A tryptophan in one of the target's loops offered the binder both a ring to pack against and a partner for hydrogen bonds. The target was a GNAT family acetyltransferase from Eubacteriales, and the binder was a 77-residue miniprotein that met it with two helices. All structures and binding effects here were computed from models, and none was measured.

Target sequence: MRPVRHEDEPFIFSIFIGSRPDLEWISGINKDVKDSLISQQFRCEQEQMLREYPEGDFRIILLDGEPVGRLCVHRGMDVFRIINISLLHEYRGRGIGGKLIAGIQEEAREAGKRVSLQVAWYNSATRALYEKMGFVVIEDAGVCCEMQWTSL

Starting binder: GEEEEEEEEEKLRKKRKPLEGQLRYYLYKIRRARERRRENPEGREADERFELSLLLWMIVMLAVILEIERRIARLRR

Structure prediction before any mutation:
């Protein structure tokens, strides 16, 4: 993995596009309008993340030197927050995400800290993976849930 | 025929359901943006832009849902 750079923005945008289940459901709208709305949402989400986590650790996931995803973690005093973990579609389901999460869990275990994250309603396979890795739901808002892991 | 109409209706309902889920998810995100504005006035303008972008996208999604409902209604006649 390597730190995110400004030049990575087009790659990060492509992940954002690929993570949206609703983009393929929406048709019949002018393409330029659709692209403008999605780009605005992307910029706003990136700005909010950087504002909320100014000391967050934002990295590009590399496989054989090629960008395949992004991992964003805030290592807090009591809790490590996985802010975002995402992979290009073709690299999902290969255990890459699980290995990265397990690495964060081990780091947190050594520091005596918990790990937290949020899972959206449309990511049921991801939620199942986290439950298998020992995360438990601590709050369910219906459309997403907060999950937490603690070491023994 | 009638069997083809039933298949088309089921296809339309399968499209509508996840759109409804995403609408609720975006309402949640808007609520969170409003909470951040109250907690962090310095980010107010950015949170307002985010809320507006989501509201506009939700209007597009609602238009799609309404068109699906109109198509289902025509099939039932």
């Amino acid at each position: 993995m390597r730190p995110v750079r400004h030049e990575d923005e087009p790659f990060i945008f492509s992940i954002f596009i690929g993570s949206r289940p609703d983009l393929e459901w929406i048709s019949g709208i002018n393409k330029d309008v659709k692209d403008s709305l999605i780009s605005q949402q992307f910029r706003c989400e990136q700005e909010q993340m950087l504002r909320e986590y100014p000391e967050g650790d934002f990295r590009i996931i590399l496989l054989d030197g090629e960008p395949v995803g992004r991992l964003c973690v805030h290592r807090g005093m009591d809790v490590f927050r996985i802010i975002n973990i995402s992979l290009l579609h073709e690299y999902r389901g290969r255990g890459i995400g699980g290995k990265l999460i397990a690495g964060i869990q081990e780091e947190a275990r050594e520091a005596g800290k918990r790990v937290s994250l949020q899972v959206a309603w449309y990511n049921s396979a991801t939620r199942a993976l986290y439950e298998k890795m020992g995360f438990v739901v601590i709050e369910d808002a219906g459309v997403c849930c907060e999950m937490q892991w603690t070491s023994l | 025929g009638e069997e083809e109409e039933e298949e088309e209706e089921e296809k339309l309902r399968k499209k509508r359901k996840p759109l409804e889920g995403q609408l609720r998810y975006y309402l949640y995100k808007i609520r969170r943006a409003r909470e951040r504005r109250r907690e962090n006035p310095e980010g107010r303008e950015a949170d307002e832009r985010f809320e507006l972008s989501l509201l506009l996208w939700m209007i597009v999604m609602l238009a799609v849902i309404l068109e699906i409902e109109r198509r289902i209604a025509r099939l039932r006649r």

That tryptophan, target W121, was contacted by binder G21, Q22 and Y25 on helix 1. A second target tryptophan, W25, lay against binder P18 and L19. On helix 2, binder W57 sat among target L23, I26, K34, L37 and I38, while binder D47 and R49 formed salt bridges with target R51 and E47. Each trial mutated the best design so far, called the parent.

## Trial 1: position 22

Q22N was predicted to be neutral. On helix 1, the glutamine had hydrogen-bonded to target W121 and packed against D22 and Y122. The shorter asparagine bonded to target D22 and touched W25 instead, apparently an even trade, and the parent stayed.

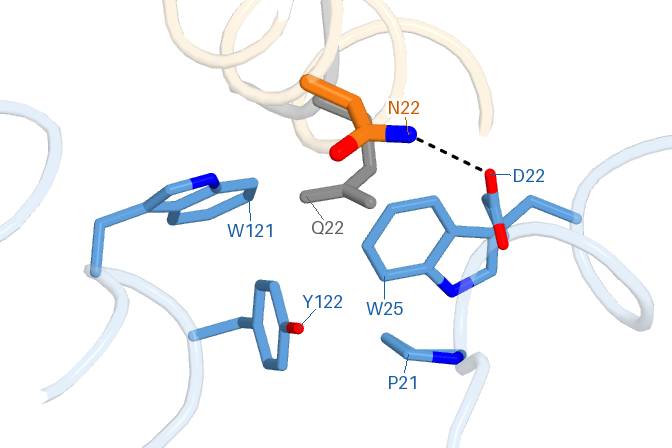
Q22N beside target D22, W25, W121 and Y122, with the old side chain gray, the new one orange and target residues blue. Throughout, dashed lines are the polar contacts of just the one model drawn; some don't hold up in repeat predictions, and the text doesn't count them.

## Trial 2: positions 22, 36, 54 and 57

Together, Q22R, R36Y, L54N and W57N ranked far worse. The variant could not be placed reliably on the target. Replacing binder W57 and L54, which had rested against target Q41, with asparagines removed much nonpolar surface from helix 2. That was a plausible cause, though no mutation was isolated.

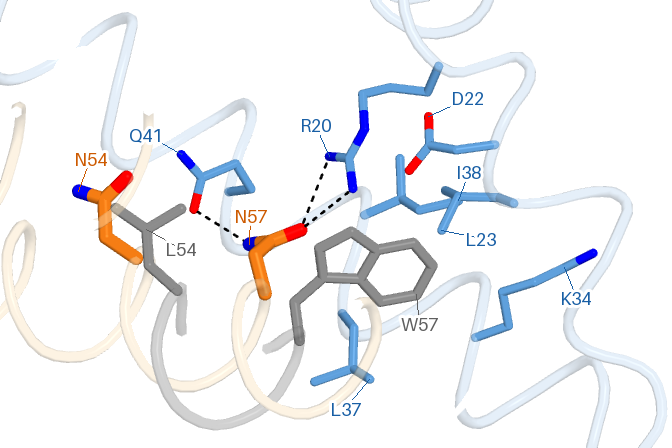
W57N and L54N with target D22, L23, L37, I38 and Q41.

## Trial 3: position 47

D47T brought a predicted gain and became the parent. The helix 2 aspartate's salt bridge with target R51 gave way to a threonine hydrogen bond with target Q48. Binder R36 moved from an unfavorable approach to target R51 into a salt bridge with E52, and binder A46 packed against target E47, although binder K29 lost its bridge to target E45. A small, uncharged polar residue seemed to let this mixed-charge patch settle better.

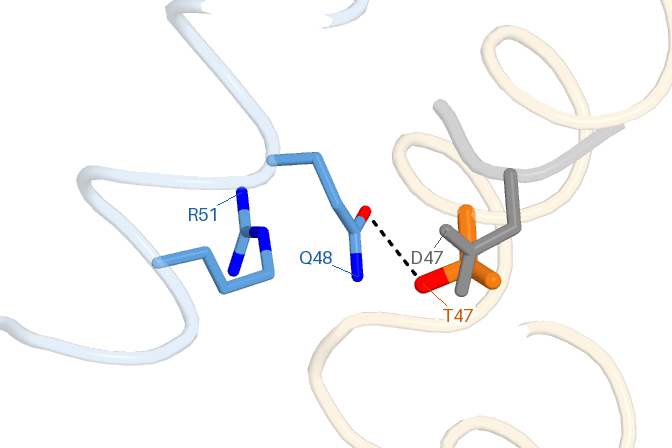
D47T beside target Q48 and R51.

## Trial 4: position 25

Predicted binding was reduced by Y25M. The helix 1 tyrosine had covered target A120, W121, Y122, V143 and C144, whereas methionine kept only A120 and V143. Binder Q22 also lost its hydrogen bonds to target D22 and W121. A broad ring probably suited this partly aromatic surface better than a flexible chain, and the tyrosine was retained.

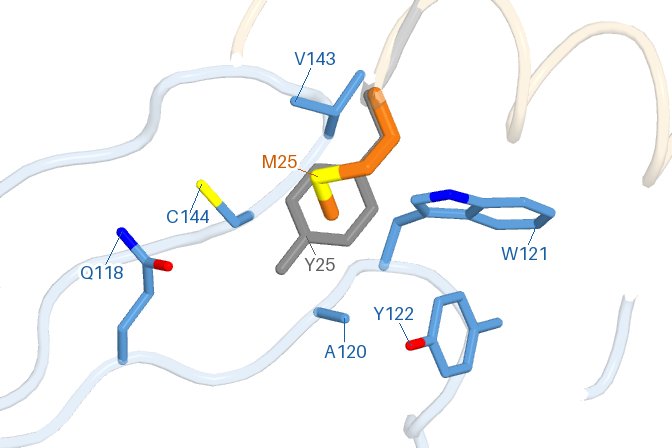
Y25M among target A120, W121, Y122, V143 and C144.

## Trial 5: positions 22, 49, 56 and 61

The combination of Q22F, R49Y, L56M and M61L was predicted to be strongly deleterious. Binder F22 packed around target W121 but could not make the glutamine's hydrogen bonds, and the backbone bond from binder G21 vanished too. Binder Y49 only grazed target C44, giving up the salt bridge to E47. Binder M56 still touched target L37, and L61 packed against target I26. The lost polar contacts may have outweighed the added packing.

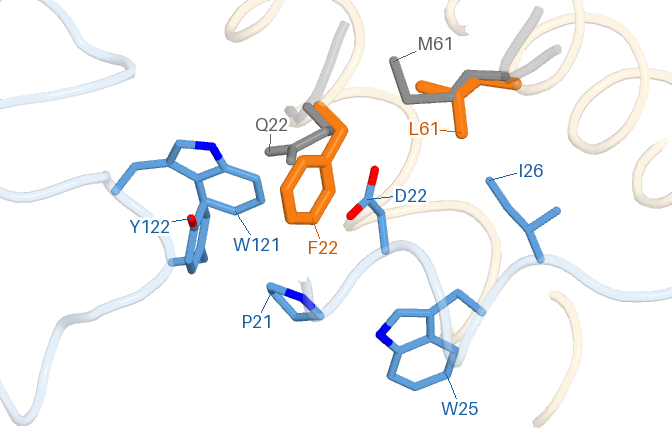
Q22F and M61L with target D22, I26, W121 and Y122.

## Trial 6: positions 19, 28, 36 and 61

L19W, Y28A, R36M and M61N produced a large predicted loss, with no dependable binding geometry. The mutations added bulk beside target W25, removed the ring lying against target V143 and C144, and took away the charge paired with target E52. Binder M61 had made only glancing contact. Their separate effects could not be read from this variant.

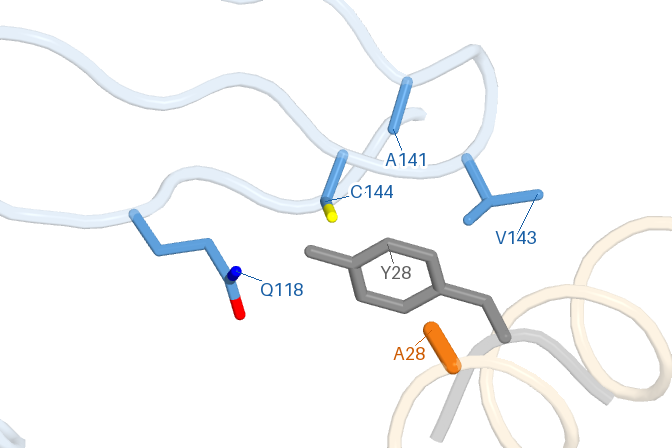
Y28A with target Q118, A141, V143 and C144.

## Trial 7: position 63

A63I was predicted to be tolerated. Neither side chain at this helix 2 position kept a steady contact with the target, so the extra nonpolar bulk presumably had nothing to bind. The alanine stayed.

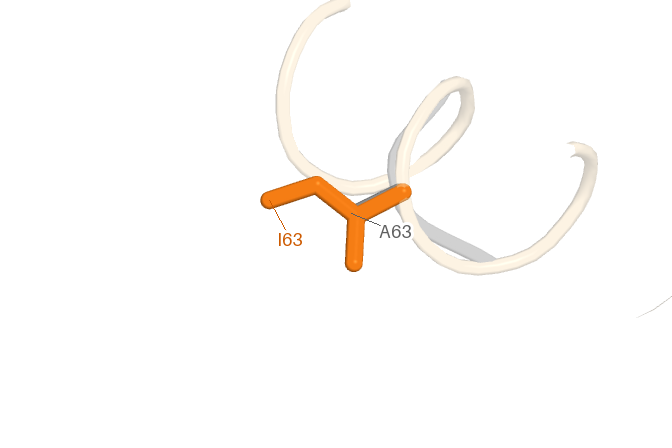
A63I, with no target residue near enough to be drawn.

## Trial 8: positions 21, 36, 50 and 56

A variant carrying G21A, R36F, F50Y and L56R ranked far below the parent. Its placement was too uncertain to assign contacts. Possible liabilities included a methyl group where the binder's backbone met target W121, a hydroxyl near target C44, a charge against target L37, and the loss of the bridge to target E52.

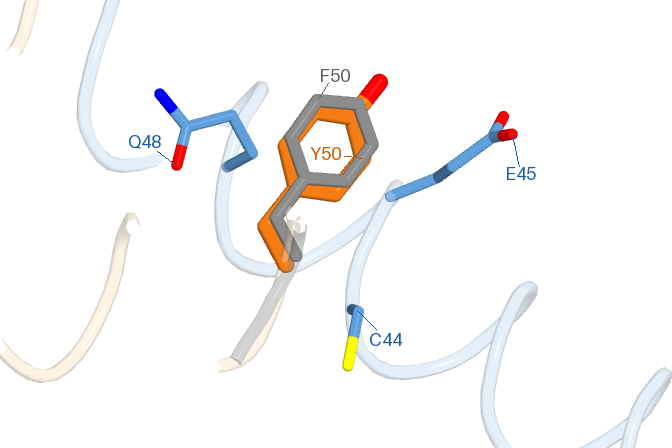
F50Y, laid onto the earlier design's pose, beside target C44, E45 and Q48.

## Trial 9: position 46

A46R was predicted to be damaging. The helix 2 alanine had packed against target E47, while arginine put its positive charge near target R51. The hydrogen bond from binder T47 to target Q48 was lost as well. Repulsion may have contributed, as may the disturbance of a neighbor by a longer side chain.

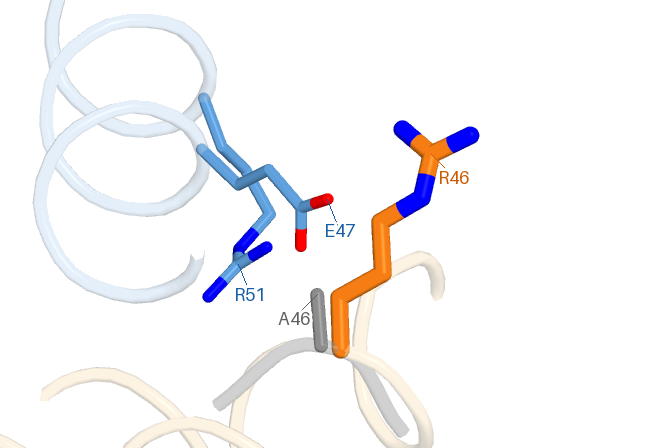
A46R beside target E47 and R51.

## Trial 10: position 56

L56I ranked worse than the parent. Both isomers packed against target L37 from helix 2, and the one contact lost was between binder A46 and target E47, some distance away. The contacts did not clearly explain the result, although isoleucine's branch near the backbone generally suits a helix less well.

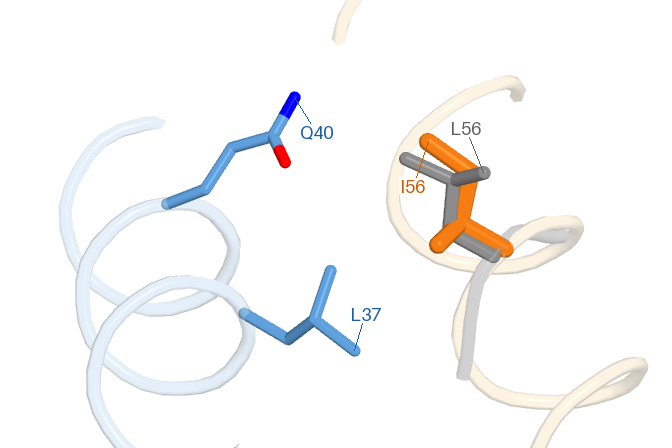
L56I near target L37 and Q40.

## Trial 11: position 46

With A46E, predicted binding was reduced. Glutamate formed a salt bridge with target R51 but also approached the like charge of target E47. Binder K29 regained its bridge to target E45, yet binder T47 again lost target Q48. Since both charges had fared worse than alanine, a position flanked by an acid and a base seemed to need something small and neutral.

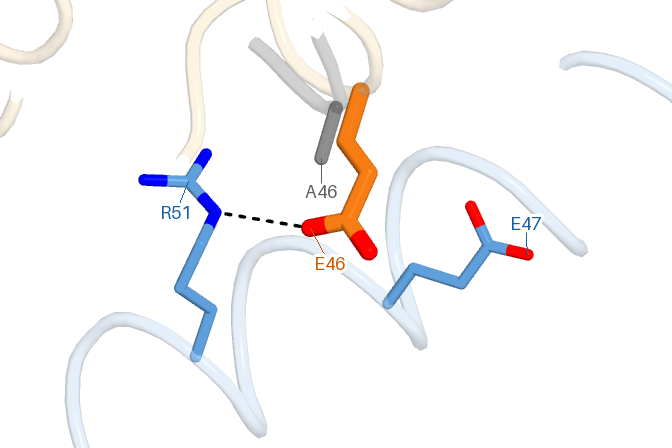
A46E beside target E47 and R51.

## Trial 12: positions 21, 22, 43 and 57

G21T, Q22F, G43N and W57N were together predicted to be highly damaging. Binder N57 hydrogen-bonded to target Q41 but abandoned the tryptophan's whole nonpolar pocket. Binder T21 and F22 touched target W121 without the former hydrogen bonds, and binder Y25 lost target A120 and Y122. N43, in the binder's loop, gained packing against target R51. Both helices thus lost central contacts, and either could have driven the decline.

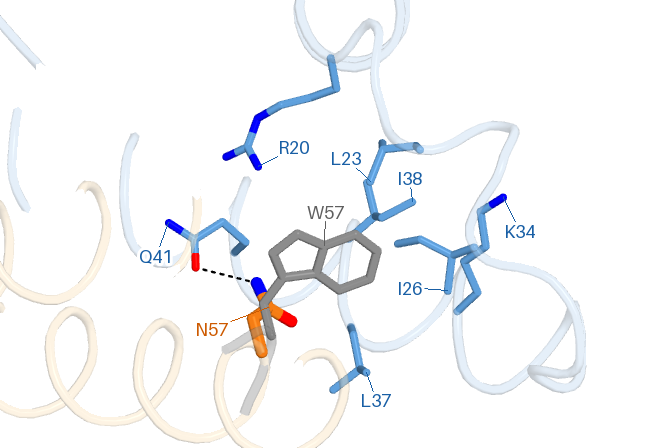
W57N among target L23, I26, K34, L37, I38 and Q41.

## Trial 13: position 53

S53Y caused a large predicted loss. The helix 2 serine had fitted against target Q41 and C44, whereas tyrosine lay against Q40 and C44. Binder A46 and T47 lost their contacts with target E47 and Q48, despite the return of the bridge from binder K29 to target E45. The ring was probably too large for the space between binder and target helices.

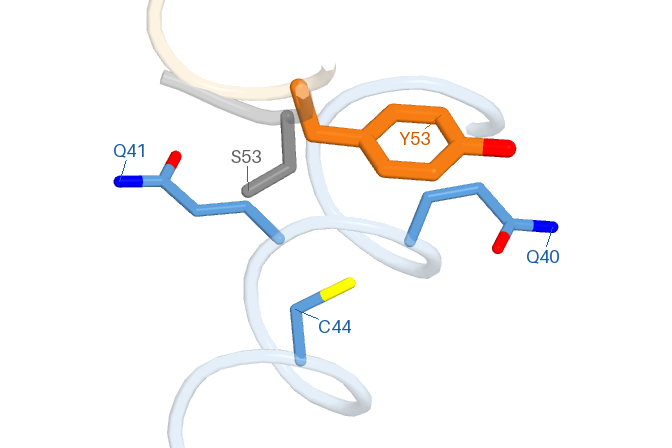
S53Y against target Q40, Q41 and C44.

## Trial 14: position 19

On its own, L19W ranked far worse. Tryptophan kept the leucine's packing against target W25 and I26 and added D22. On the other helix, however, binder A46 and T47 lost their partners, while binder K29 regained target E45. The extra bulk may have shifted the whole binder, and this mutation could have accounted for much of the loss in trial 6.

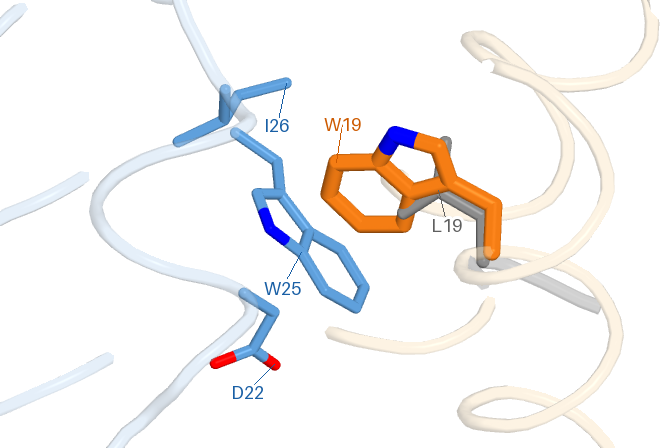
L19W beside target D22, W25 and I26.

## Trial 15: positions 28, 50, 64 and 67

Y28H, F50L, V64S and E67D were jointly predicted to be advantageous, and all four passed into the new parent. Binder H28 kept target V143 and C144 but gave up A141 and the hydrogen bond to Q118. Binder L50 preserved the phenylalanine's packing against target C44, E45 and Q48.

Farther along helix 2, binder S64 still touched target I26 and added a hydrogen bond to the backbone of S27. Binder D67 bonded to target S27 and packed against G28, where glutamate had made no steady contact. Binder K15 also reached target W25. Short polar side chains appeared to suit this target loop, though the gain belonged to the set.

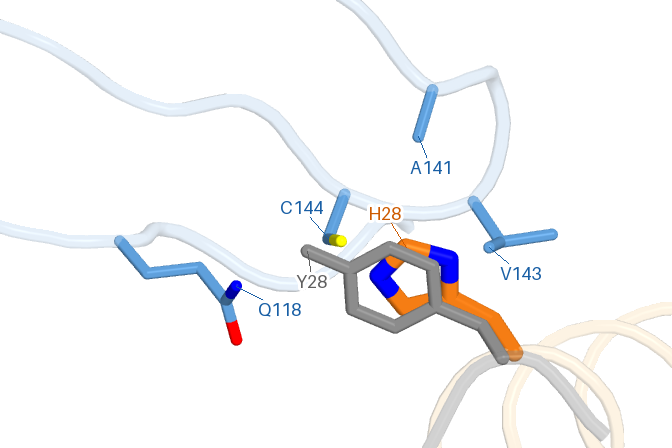
Y28H with target Q118, A141, V143 and C144.

## Trial 16: position 28

The reversion H28Y left predicted binding unchanged. Tyrosine recovered target A141 and the hydrogen bond to Q118, while binder Q22 lost contact with target Y122. Either ring seemed adequate, which suggested that the preceding gain came from the helix 2 mutations. Histidine was kept.

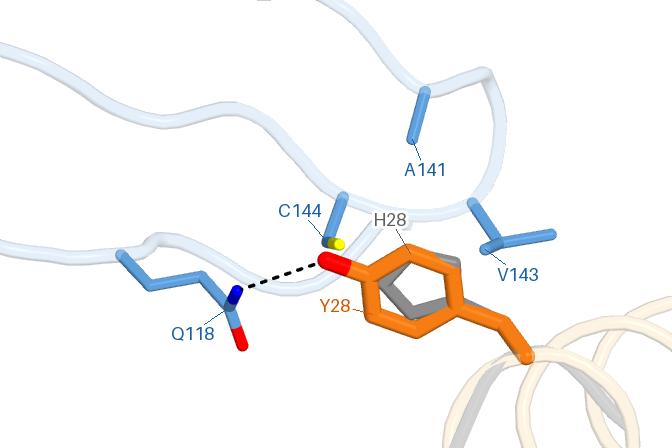
H28Y with target Q118, A141, V143 and C144.

## Trial 17: positions 18, 29, 50 and 53

P18A, K29S, L50M and S53A combined for a steep predicted loss. Binder A18 still touched target W25, and S29 gave up only a marginal contact with target E45. Binder M50 lost target Q48, and A53 made only faint contact with target Q41 and C44. Binder Q22 also lost its hydrogen bond to target D22, and binder Y25 lost target Y122. Several small losses of fit may have accumulated.

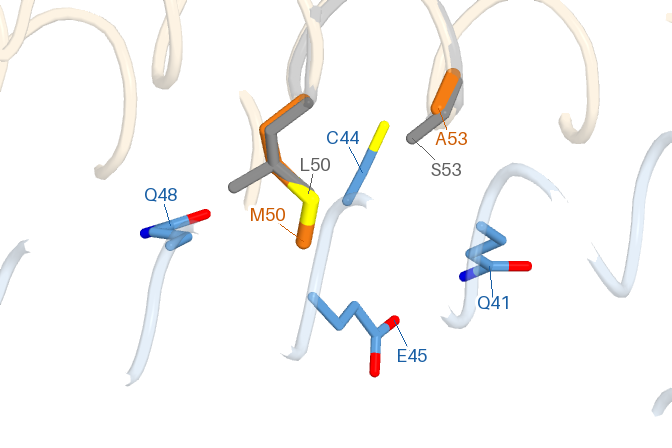
L50M and S53A against target Q41, C44, E45 and Q48.

## Trial 18: position 15

K15Q ranked level with the parent and was not adopted. Both helix 1 side chains packed against target W25, and glutamine added a hydrogen bond to its backbone. That bond may have merely replaced one to water.

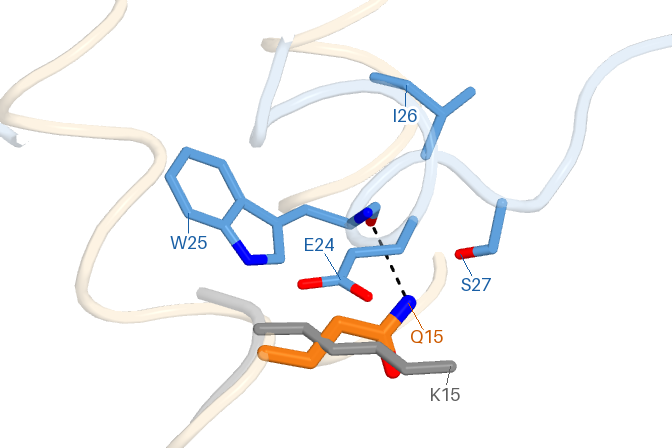
K15Q near target E24, W25, I26 and S27.

## Trial 19: position 36

R36V was predicted to be neutral, and the arginine stayed. It had packed against target E52 and formed a salt bridge with it from helix 1, whereas valine only brushed target Q48. The bridge therefore appeared dispensable, making its removal an unlikely sole cause of the losses in trials 6 and 8.

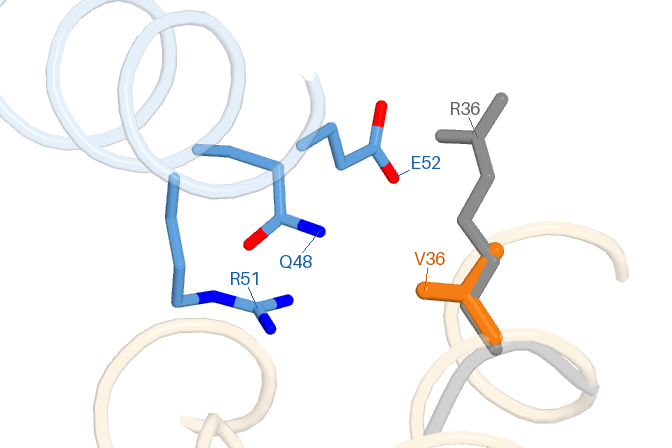
R36V near target Q48, R51 and E52.

## The resulting design

The best design came from trial 15 and carried Y28H, D47T, F50L, V64S and E67D. It ranked far better than the start, and its interface was modelled with confidence.

Final binder: GEEEEEEEEEKLRKKRKPLEGQLRYYLHKIRRARERRRENPEGREATERLELSLLLWMIVMLASILDIERRIARLRR

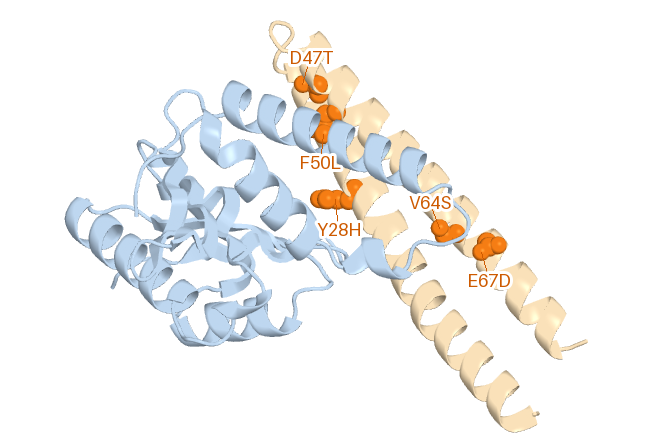
The whole final complex, with the target pale blue, the binder pale orange and side chains that differ from the start as orange spheres.

## What the target wanted

On helix 1, the predictions favored an aromatic binder Y25 across target W121, Y122 and V143, leucine at 19 against target W25, and either tyrosine or histidine at 28. Glutamine and asparagine both served at 22. Binder G21 supplied a backbone hydrogen bond to target W121 but was never mutated alone.

On helix 2, they favored alanine at 46, threonine at 47 toward target Q48 and R51, serine at 53, and leucine at 56 against target L37. Binder W57 appeared to anchor this helix in the nonpolar pocket, though it too was changed only in combinations. Binder L50 against target C44, and the short polar S64 and D67 at the target S27 loop, were supported as a group.

The predictions argued against large aromatics at binder positions 19 and 53, either charge at 46, methionine at 25 and isoleucine at 56. Positions 15, 36 and 63 each accepted a substitution. Overall, they favored side chains sized to keep both helices seated over added bulk or extra salt bridges.